Q: Which surface does this minibinder cover on its target, the bacterial PTS system lactose-specific transporter subunit IIA?

Target: MEKYEQIAFQIISNVGMAKSTFMEAISKSKEGNYTDADNLLKEGNQYLIDGHKVHKDLIQEEAKGESIPMNLLLVHAEDQLMSSEIIKEMAKELIYIHKHYKNN

Starting binder: SLAEAYRLVGEAARIAVERYGRENPDDPDVDVDVLIEYADEVGSSTSPSPEARLRMRRALDLVFLLGDDELVDALREALRRQ

The predicted pose of the binder on its target:
Amino acid sequence: MEKYEQIAFQIISNVGMAKSTFMEAISKSKEGNYTDADNLLKEGNQYLIDGHKVHKDLIQEEAKGESIPMNLLLVHAEDQLMSSEIIKEMAKELIYIHKHYKNN
Amino acid sequence: SLAEAYRLVGEAARIAVERYGRENPDDPDVDVDVLIEYADEVGSSTSPSPEARLRMRRALDLVFLLGDDELVDALREALRRQ
């Protein structure tokens, strides 16, 4: 397995867990389970941090002069990392809305 | 403009990396000097090339990892005004 494909899979795995966890947090807030929603938001954020940490190692290689090959799987992983930041922000807003605007 | 976006992202990445380095001086996994140079290279770019834009995106991801919420929000606001 090539090094950069392994890096890409690690990013994709962490991002996938983060996205799934953020979606579950939103679901809990719809049910009125705000404690569970907040805990899931924290858990999803840790997966996202772990994905970013793997990515930071790649950035440091490039900064040291290593040529990072154009690899479609790696580009996809980087796109997923960015999309997960967006999903996190949307989850935070949706949880806020369910806490403050929905009647029981 | 593209050049201003590069400058803003590079500056934010430098701030995030410098702060992280001060707060975590013994972290063996983060090479602060190398990442500062990376951030500065991004910030000085005027290139529309896909490679330059990819490096800007990578610098932005450093801001998400290493920056605090205040820095991230400030960068978003500055970029929105572009």

A: It covers a helical face spanning target residues H52 to K64 and E78 to E85, where charged side chains surround the hydrophobic I59 and M82. The 82-residue binder meets it with helix 2, helix 3 and a loop. All structures and binding effects here are computed estimates, presumably reasonable but not measured.

Q: What happens with D61E, F64H and L65H together in binder helix 3?

A: The predicted effect is strongly negative. Originally, binder D61 lies against target H52 and H55, F64 against target M82 and E85, and L65 against target H52, K53 and K56. The new design has no reliable placement, and no single substitution can be blamed.

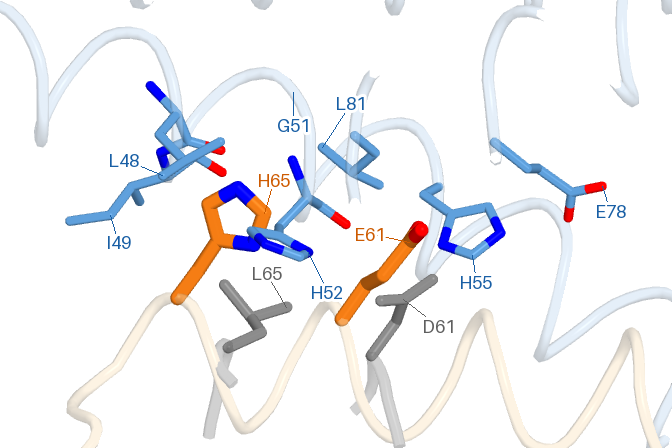
D61E and L65H overlaid on the earlier pose near target H52 and H55, with old side chains gray, new ones orange and target residues blue. Dashes in these pictures mark polar contacts in a single prediction; the discussion ignores those that don't recur across predictions.

Q: And D61S alone?

A: The modelled interface improves, and this becomes the parent sequence, on which further designs build. Aspartate only rests against target H52 and H55, whereas serine hydrogen bonds to both. A small hydroxyl probably fits these histidines better than a carboxylate.

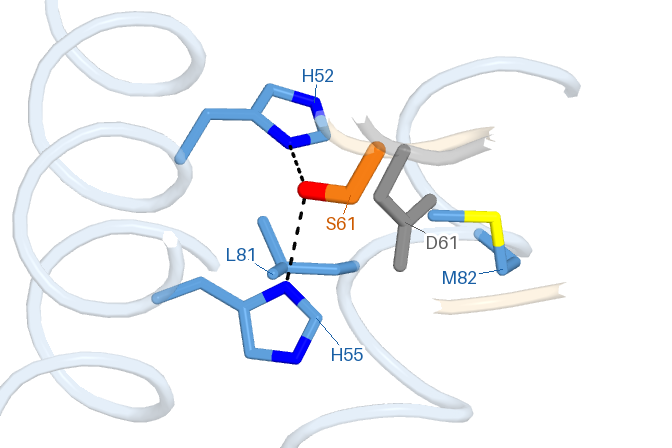
D61S beside target H52 and H55.

Q: What about L54R, also in helix 3?

A: The predicted effect is positive, so R54 joins S61 in the parent sequence. Leucine only grazes target M70 and E78, while arginine settles against M70. Its reach and positive charge may suit this acidic neighborhood.

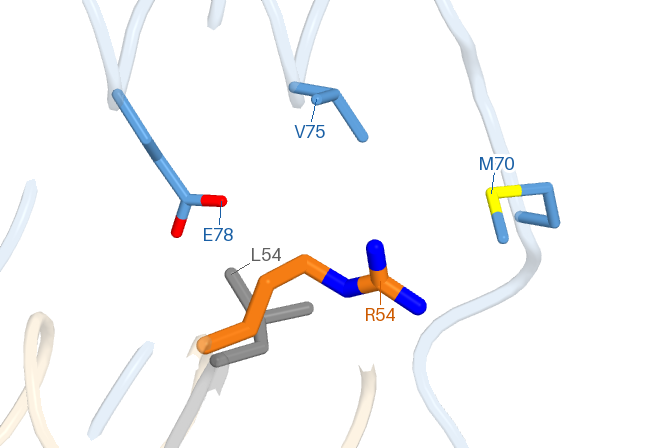
L54R near target M70, V75 and E78.

Q: What does L65F do farther along that helix?

A: The modelled interface holds steady, and leucine stays. Phenylalanine keeps the contacts with target H52, K53 and K56 and also reaches I49, without evident benefit.

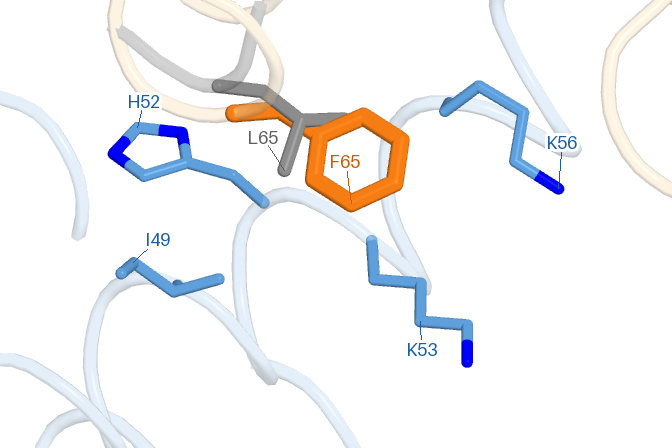
L65F among target I49, H52, K53 and K56.

Q: How does D31Y fare in the binder's loop?

A: The modelled interface deteriorates sharply. Aspartate forms a salt bridge with target K64 and a backbone hydrogen bond to target Q60. Tyrosine still touches K64 but loses both bonds, perhaps because its bulk displaces the loop.

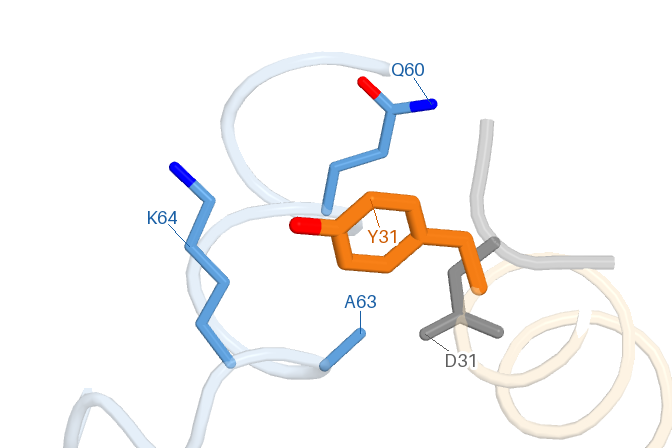
D31Y near target Q60 and K64, with the old binder overlaid on the new pose.

Q: And D29S in the same loop?

A: The predicted effect is neutral, so aspartate remains. Both residues hydrogen bond to target K56 and Q60 through the backbone, which likely explains why the side chain matters little.

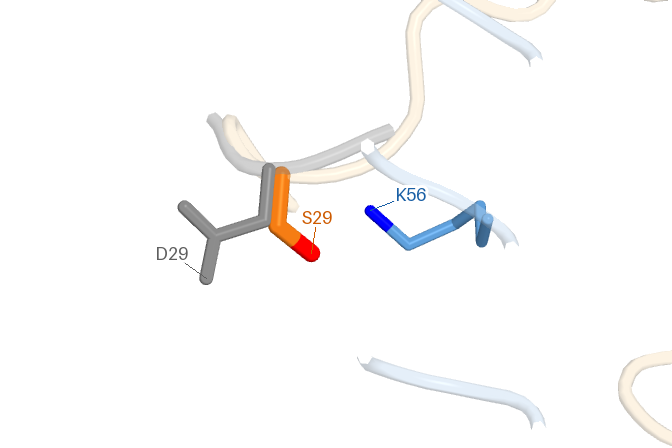
D29S beside target K56.

Q: What if Y38W in helix 2 accompanies R58Y and L62I in helix 3?

A: The predicted effect is very negative, leaving no dependable binding position. All three original residues touch target I59. Binder Y38 also hydrogen bonds to target E62, and binder R58 pairs with target E62 and E78. Lost charge or altered shape could each contribute.

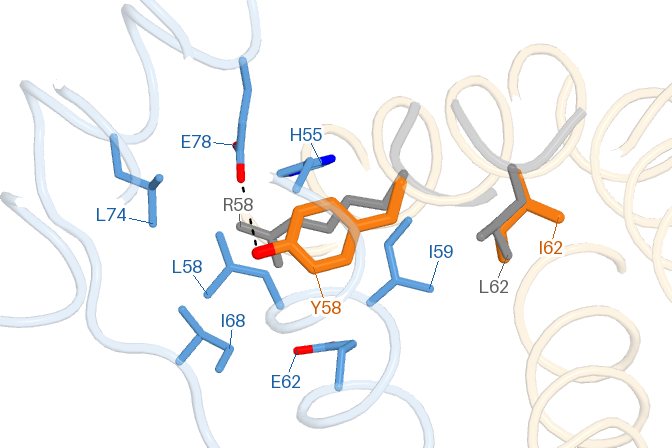
R58Y and L62I near target I59, E62 and E78.

Q: How does R54M compare with the parent sequence?

A: The modelled interface deteriorates. Arginine's contact with target M70 disappears, and methionine merely brushes target E78. As with leucine, a hydrophobic chain alone seems insufficient.

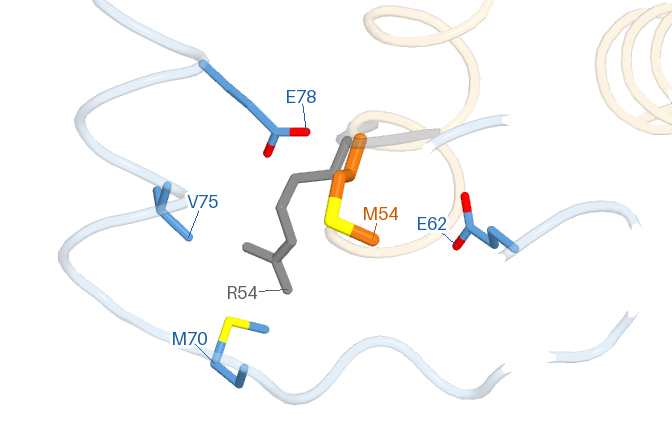
R54M near target M70 and E78.

Q: Back in the loop, what does V30H do?

A: Its predicted effect is strongly negative. Valine sits against target K56, whereas the histidine design cannot be placed with confidence. A larger, polar ring may disturb the loop's shape.

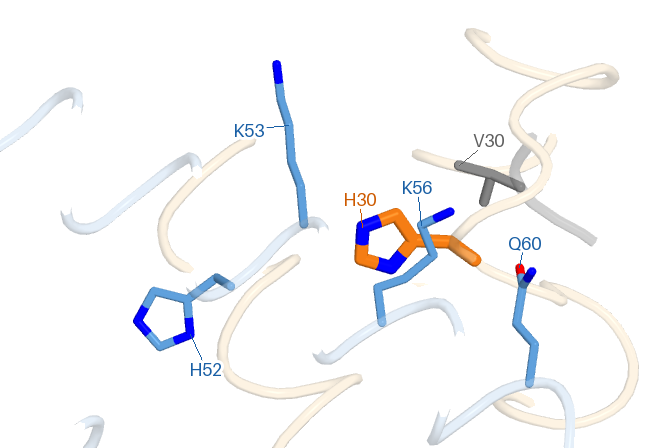
V30H overlaid on the earlier pose near target K56 and Q60.

Q: What about V34F and Y38F in helix 2, plus F64L?

A: The modelled interface deteriorates greatly. Each position keeps its neighbors, including target A63 and K64 for binder residue 34, but the hydrogen bond to target E62 goes. Binder L60 also loses target M82, and binder R76 loses target E85 and E89. The substitutions' shares cannot be separated.

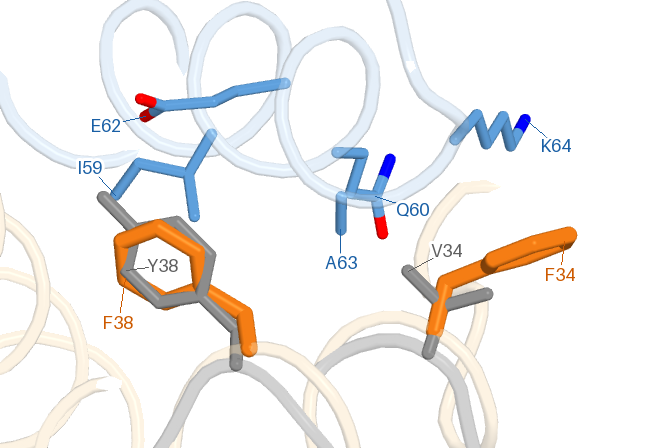
Y38F and V34F beside target E62, A63 and K64.

Q: And V30A, R54K and L65M together?

A: The predicted effect is heavily negative. In the parent sequence, V30 touches target K56, R54 target M70, and L65 target H52, K53 and K56. These fairly conservative substitutions leave the binder's placement uncertain, so no new contacts explain the result.

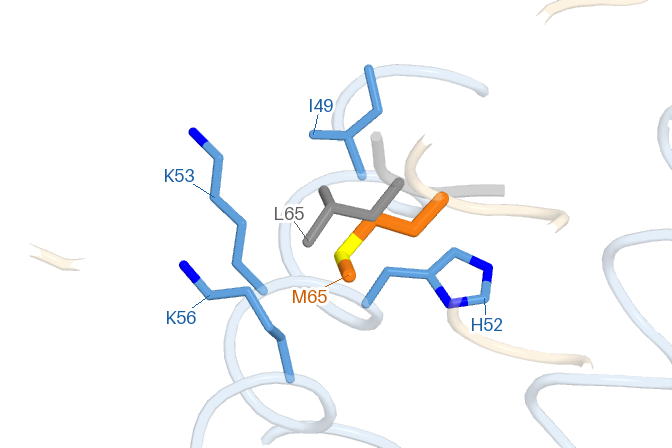
L65M near target H52, K53 and K56.

Q: What comes of L35K in helix 2?

A: The modelled interface deteriorates severely. Leucine lies against target Q60, while lysine yields no trustworthy arrangement. Its charge may be unwelcome in a spot suited to hydrophobic packing.

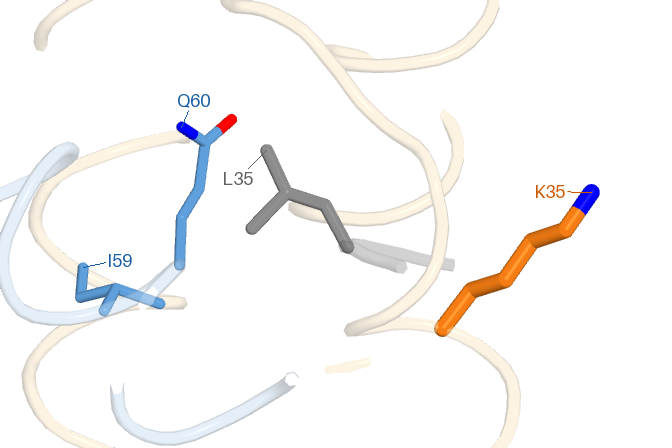
L35K overlaid on the earlier pose near target I59 and Q60.

Q: What does L65H do by itself?

A: It has a large negative predicted effect. Leucine's packing against target H52, K53 and K56 gives way to an uncertain placement. Since phenylalanine is tolerated, polarity is a likelier cause than ring size.

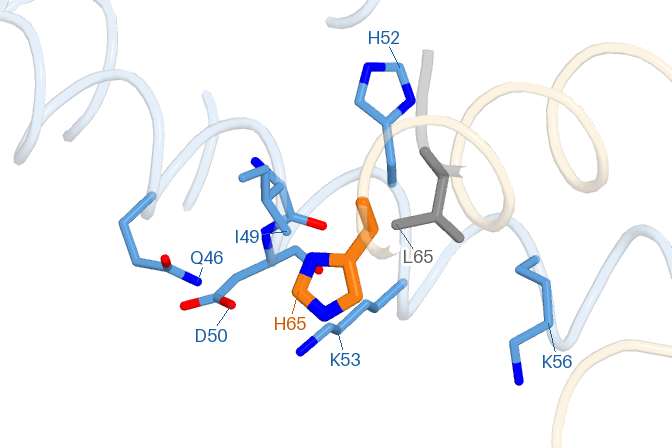
L65H overlaid on the earlier pose near target H52, K53 and K56.

Q: How about D31N in the loop?

A: The modelled interface is about as good as before, and aspartate stays. Asparagine gives up the packing and salt bridge with target K64 but keeps the backbone bond to target Q60. Alongside D31Y, this suggests that bond matters more than the charge.

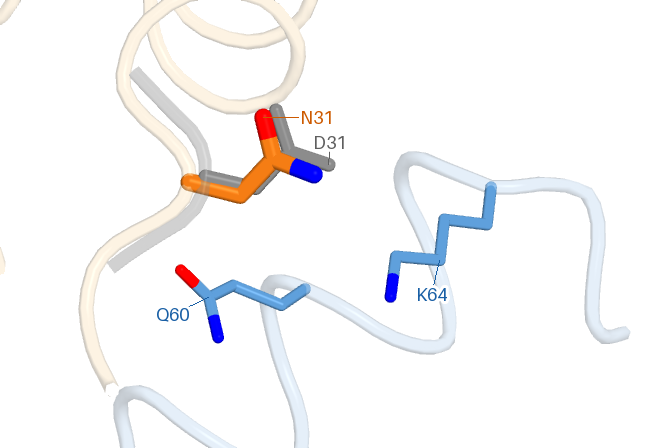
D31N beside target Q60 and K64.

Q: And S61E in helix 3?

A: The predicted effect is strongly negative. Glutamate reaches target L81 and M82 and keeps the hydrogen bond to H52, but loses the one to H55. Binder L62 also parts from target K56. The site probably disfavors a bulkier, charged group.

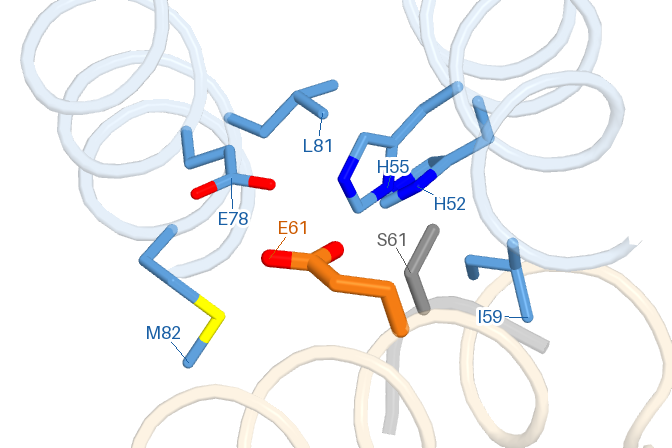
S61E among target H52, H55, L81 and M82.

Q: What follows from P50V, F64Y and L66F, all in helix 3?

A: The modelled interface improves, and all three enter the parent sequence. Position 50 has no consistent target contact either way, and tyrosine keeps phenylalanine's contacts with target H52, M82 and E85. Binder F66 and L35 newly reach target K56. Binder R54 gains a salt bridge to target E78, while binder R76 loses one to target E85. No substitution can be credited individually.

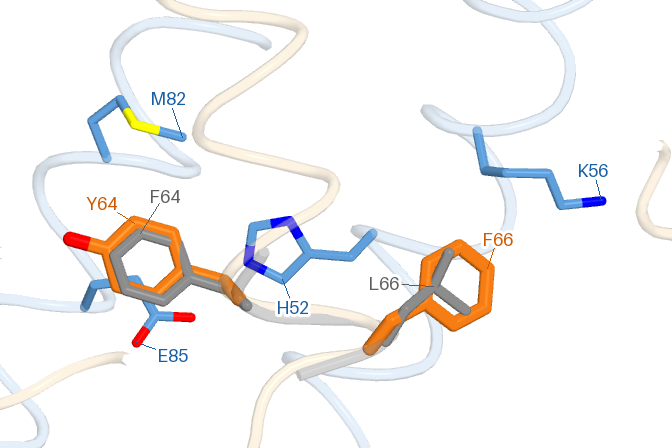
F64Y and L66F near target H52, K56, M82 and E85.

Q: What about S1G at the binder's N-terminus?

A: The predicted effect is neutral, and serine stays. Neither residue engages the target steadily. Elsewhere, binder D31 gains packing against target K64, and binder L35 loses target K56.

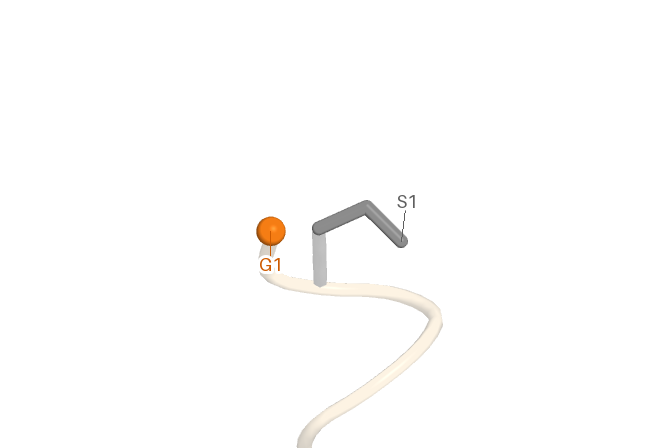
S1G, with no target residue close enough to draw.

Q: And E37R in helix 2?

A: The modelled interface fares about the same, so glutamate remains. Binder D31 again picks up packing against target K64, but neither residue at position 37 has a lasting target contact, which may be why reversing the charge is tolerated.

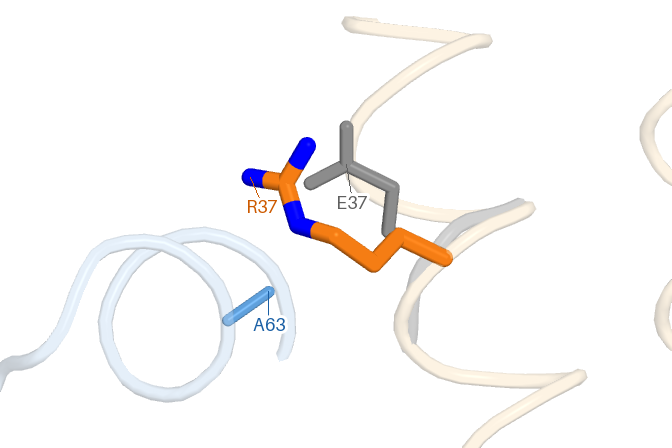
E37R near target A63.

Q: What does Y38F do on its own?

A: The predicted effect is negative. The ring still meets target I59, E62 and A63, but the hydrogen bond to E62 vanishes, and binder S61 loses its packing against target H55. The tyrosine hydroxyl therefore appears useful.

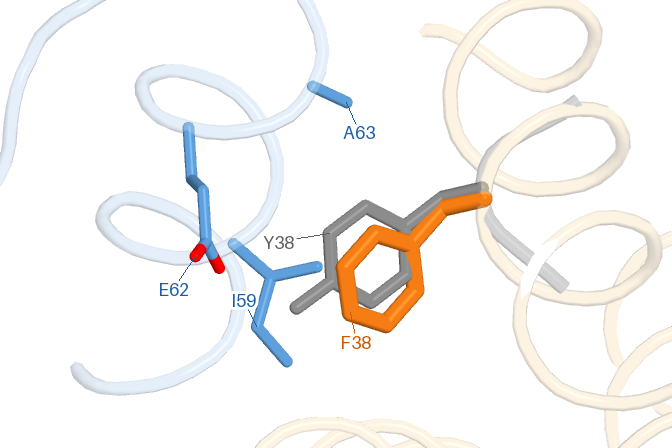
Y38F beside target I59, E62 and A63.

Q: Which design is best overall?

A: The one carrying P50V, L54R, D61S, F64Y and L66F, whose interface is confidently modelled and greatly improved over the start.

Its sequence: SLAEAYRLVGEAARIAVERYGRENPDDPDVDVDVLIEYADEVGSSTSPSVEARRRMRRALSLVYLFGDDELVDALREALRRQ

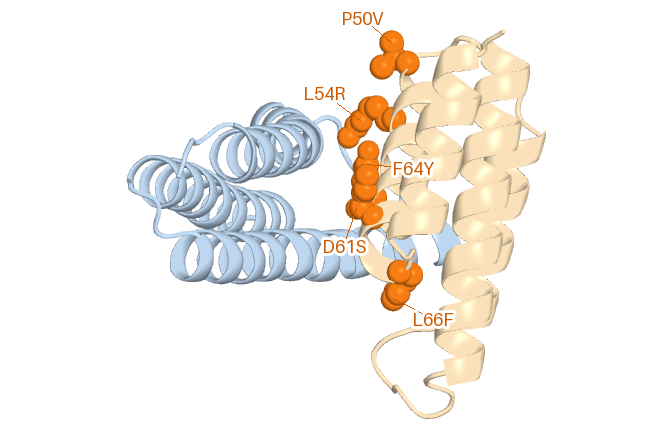
The final complex, with the target pale blue, the binder pale orange and substituted side chains as orange spheres.

Q: What does this target want from a binder?

A: The predictions favor a helix 3 that offers arginines at 54, 55, 57 and 58 to the acidic patch of target E62, E78 and D79, and a small serine at 61 to target H52 and H55. They favor leucine or phenylalanine at binder position 65, with binder L60 and L62 covering target M82 and I59. Aromatics at binder positions 64 and 66 fit, though their support comes from a combined design.

Elsewhere on the binder, they favor Y38 with its hydroxyl, hydrophobic V30 and L35, and aspartate or asparagine at 31, preserving the backbone bond to target Q60. The binder choices they disfavor are acids at 61, histidine at 30 or 65, lysine at 35, tyrosine at 31, and leucine or methionine at 54.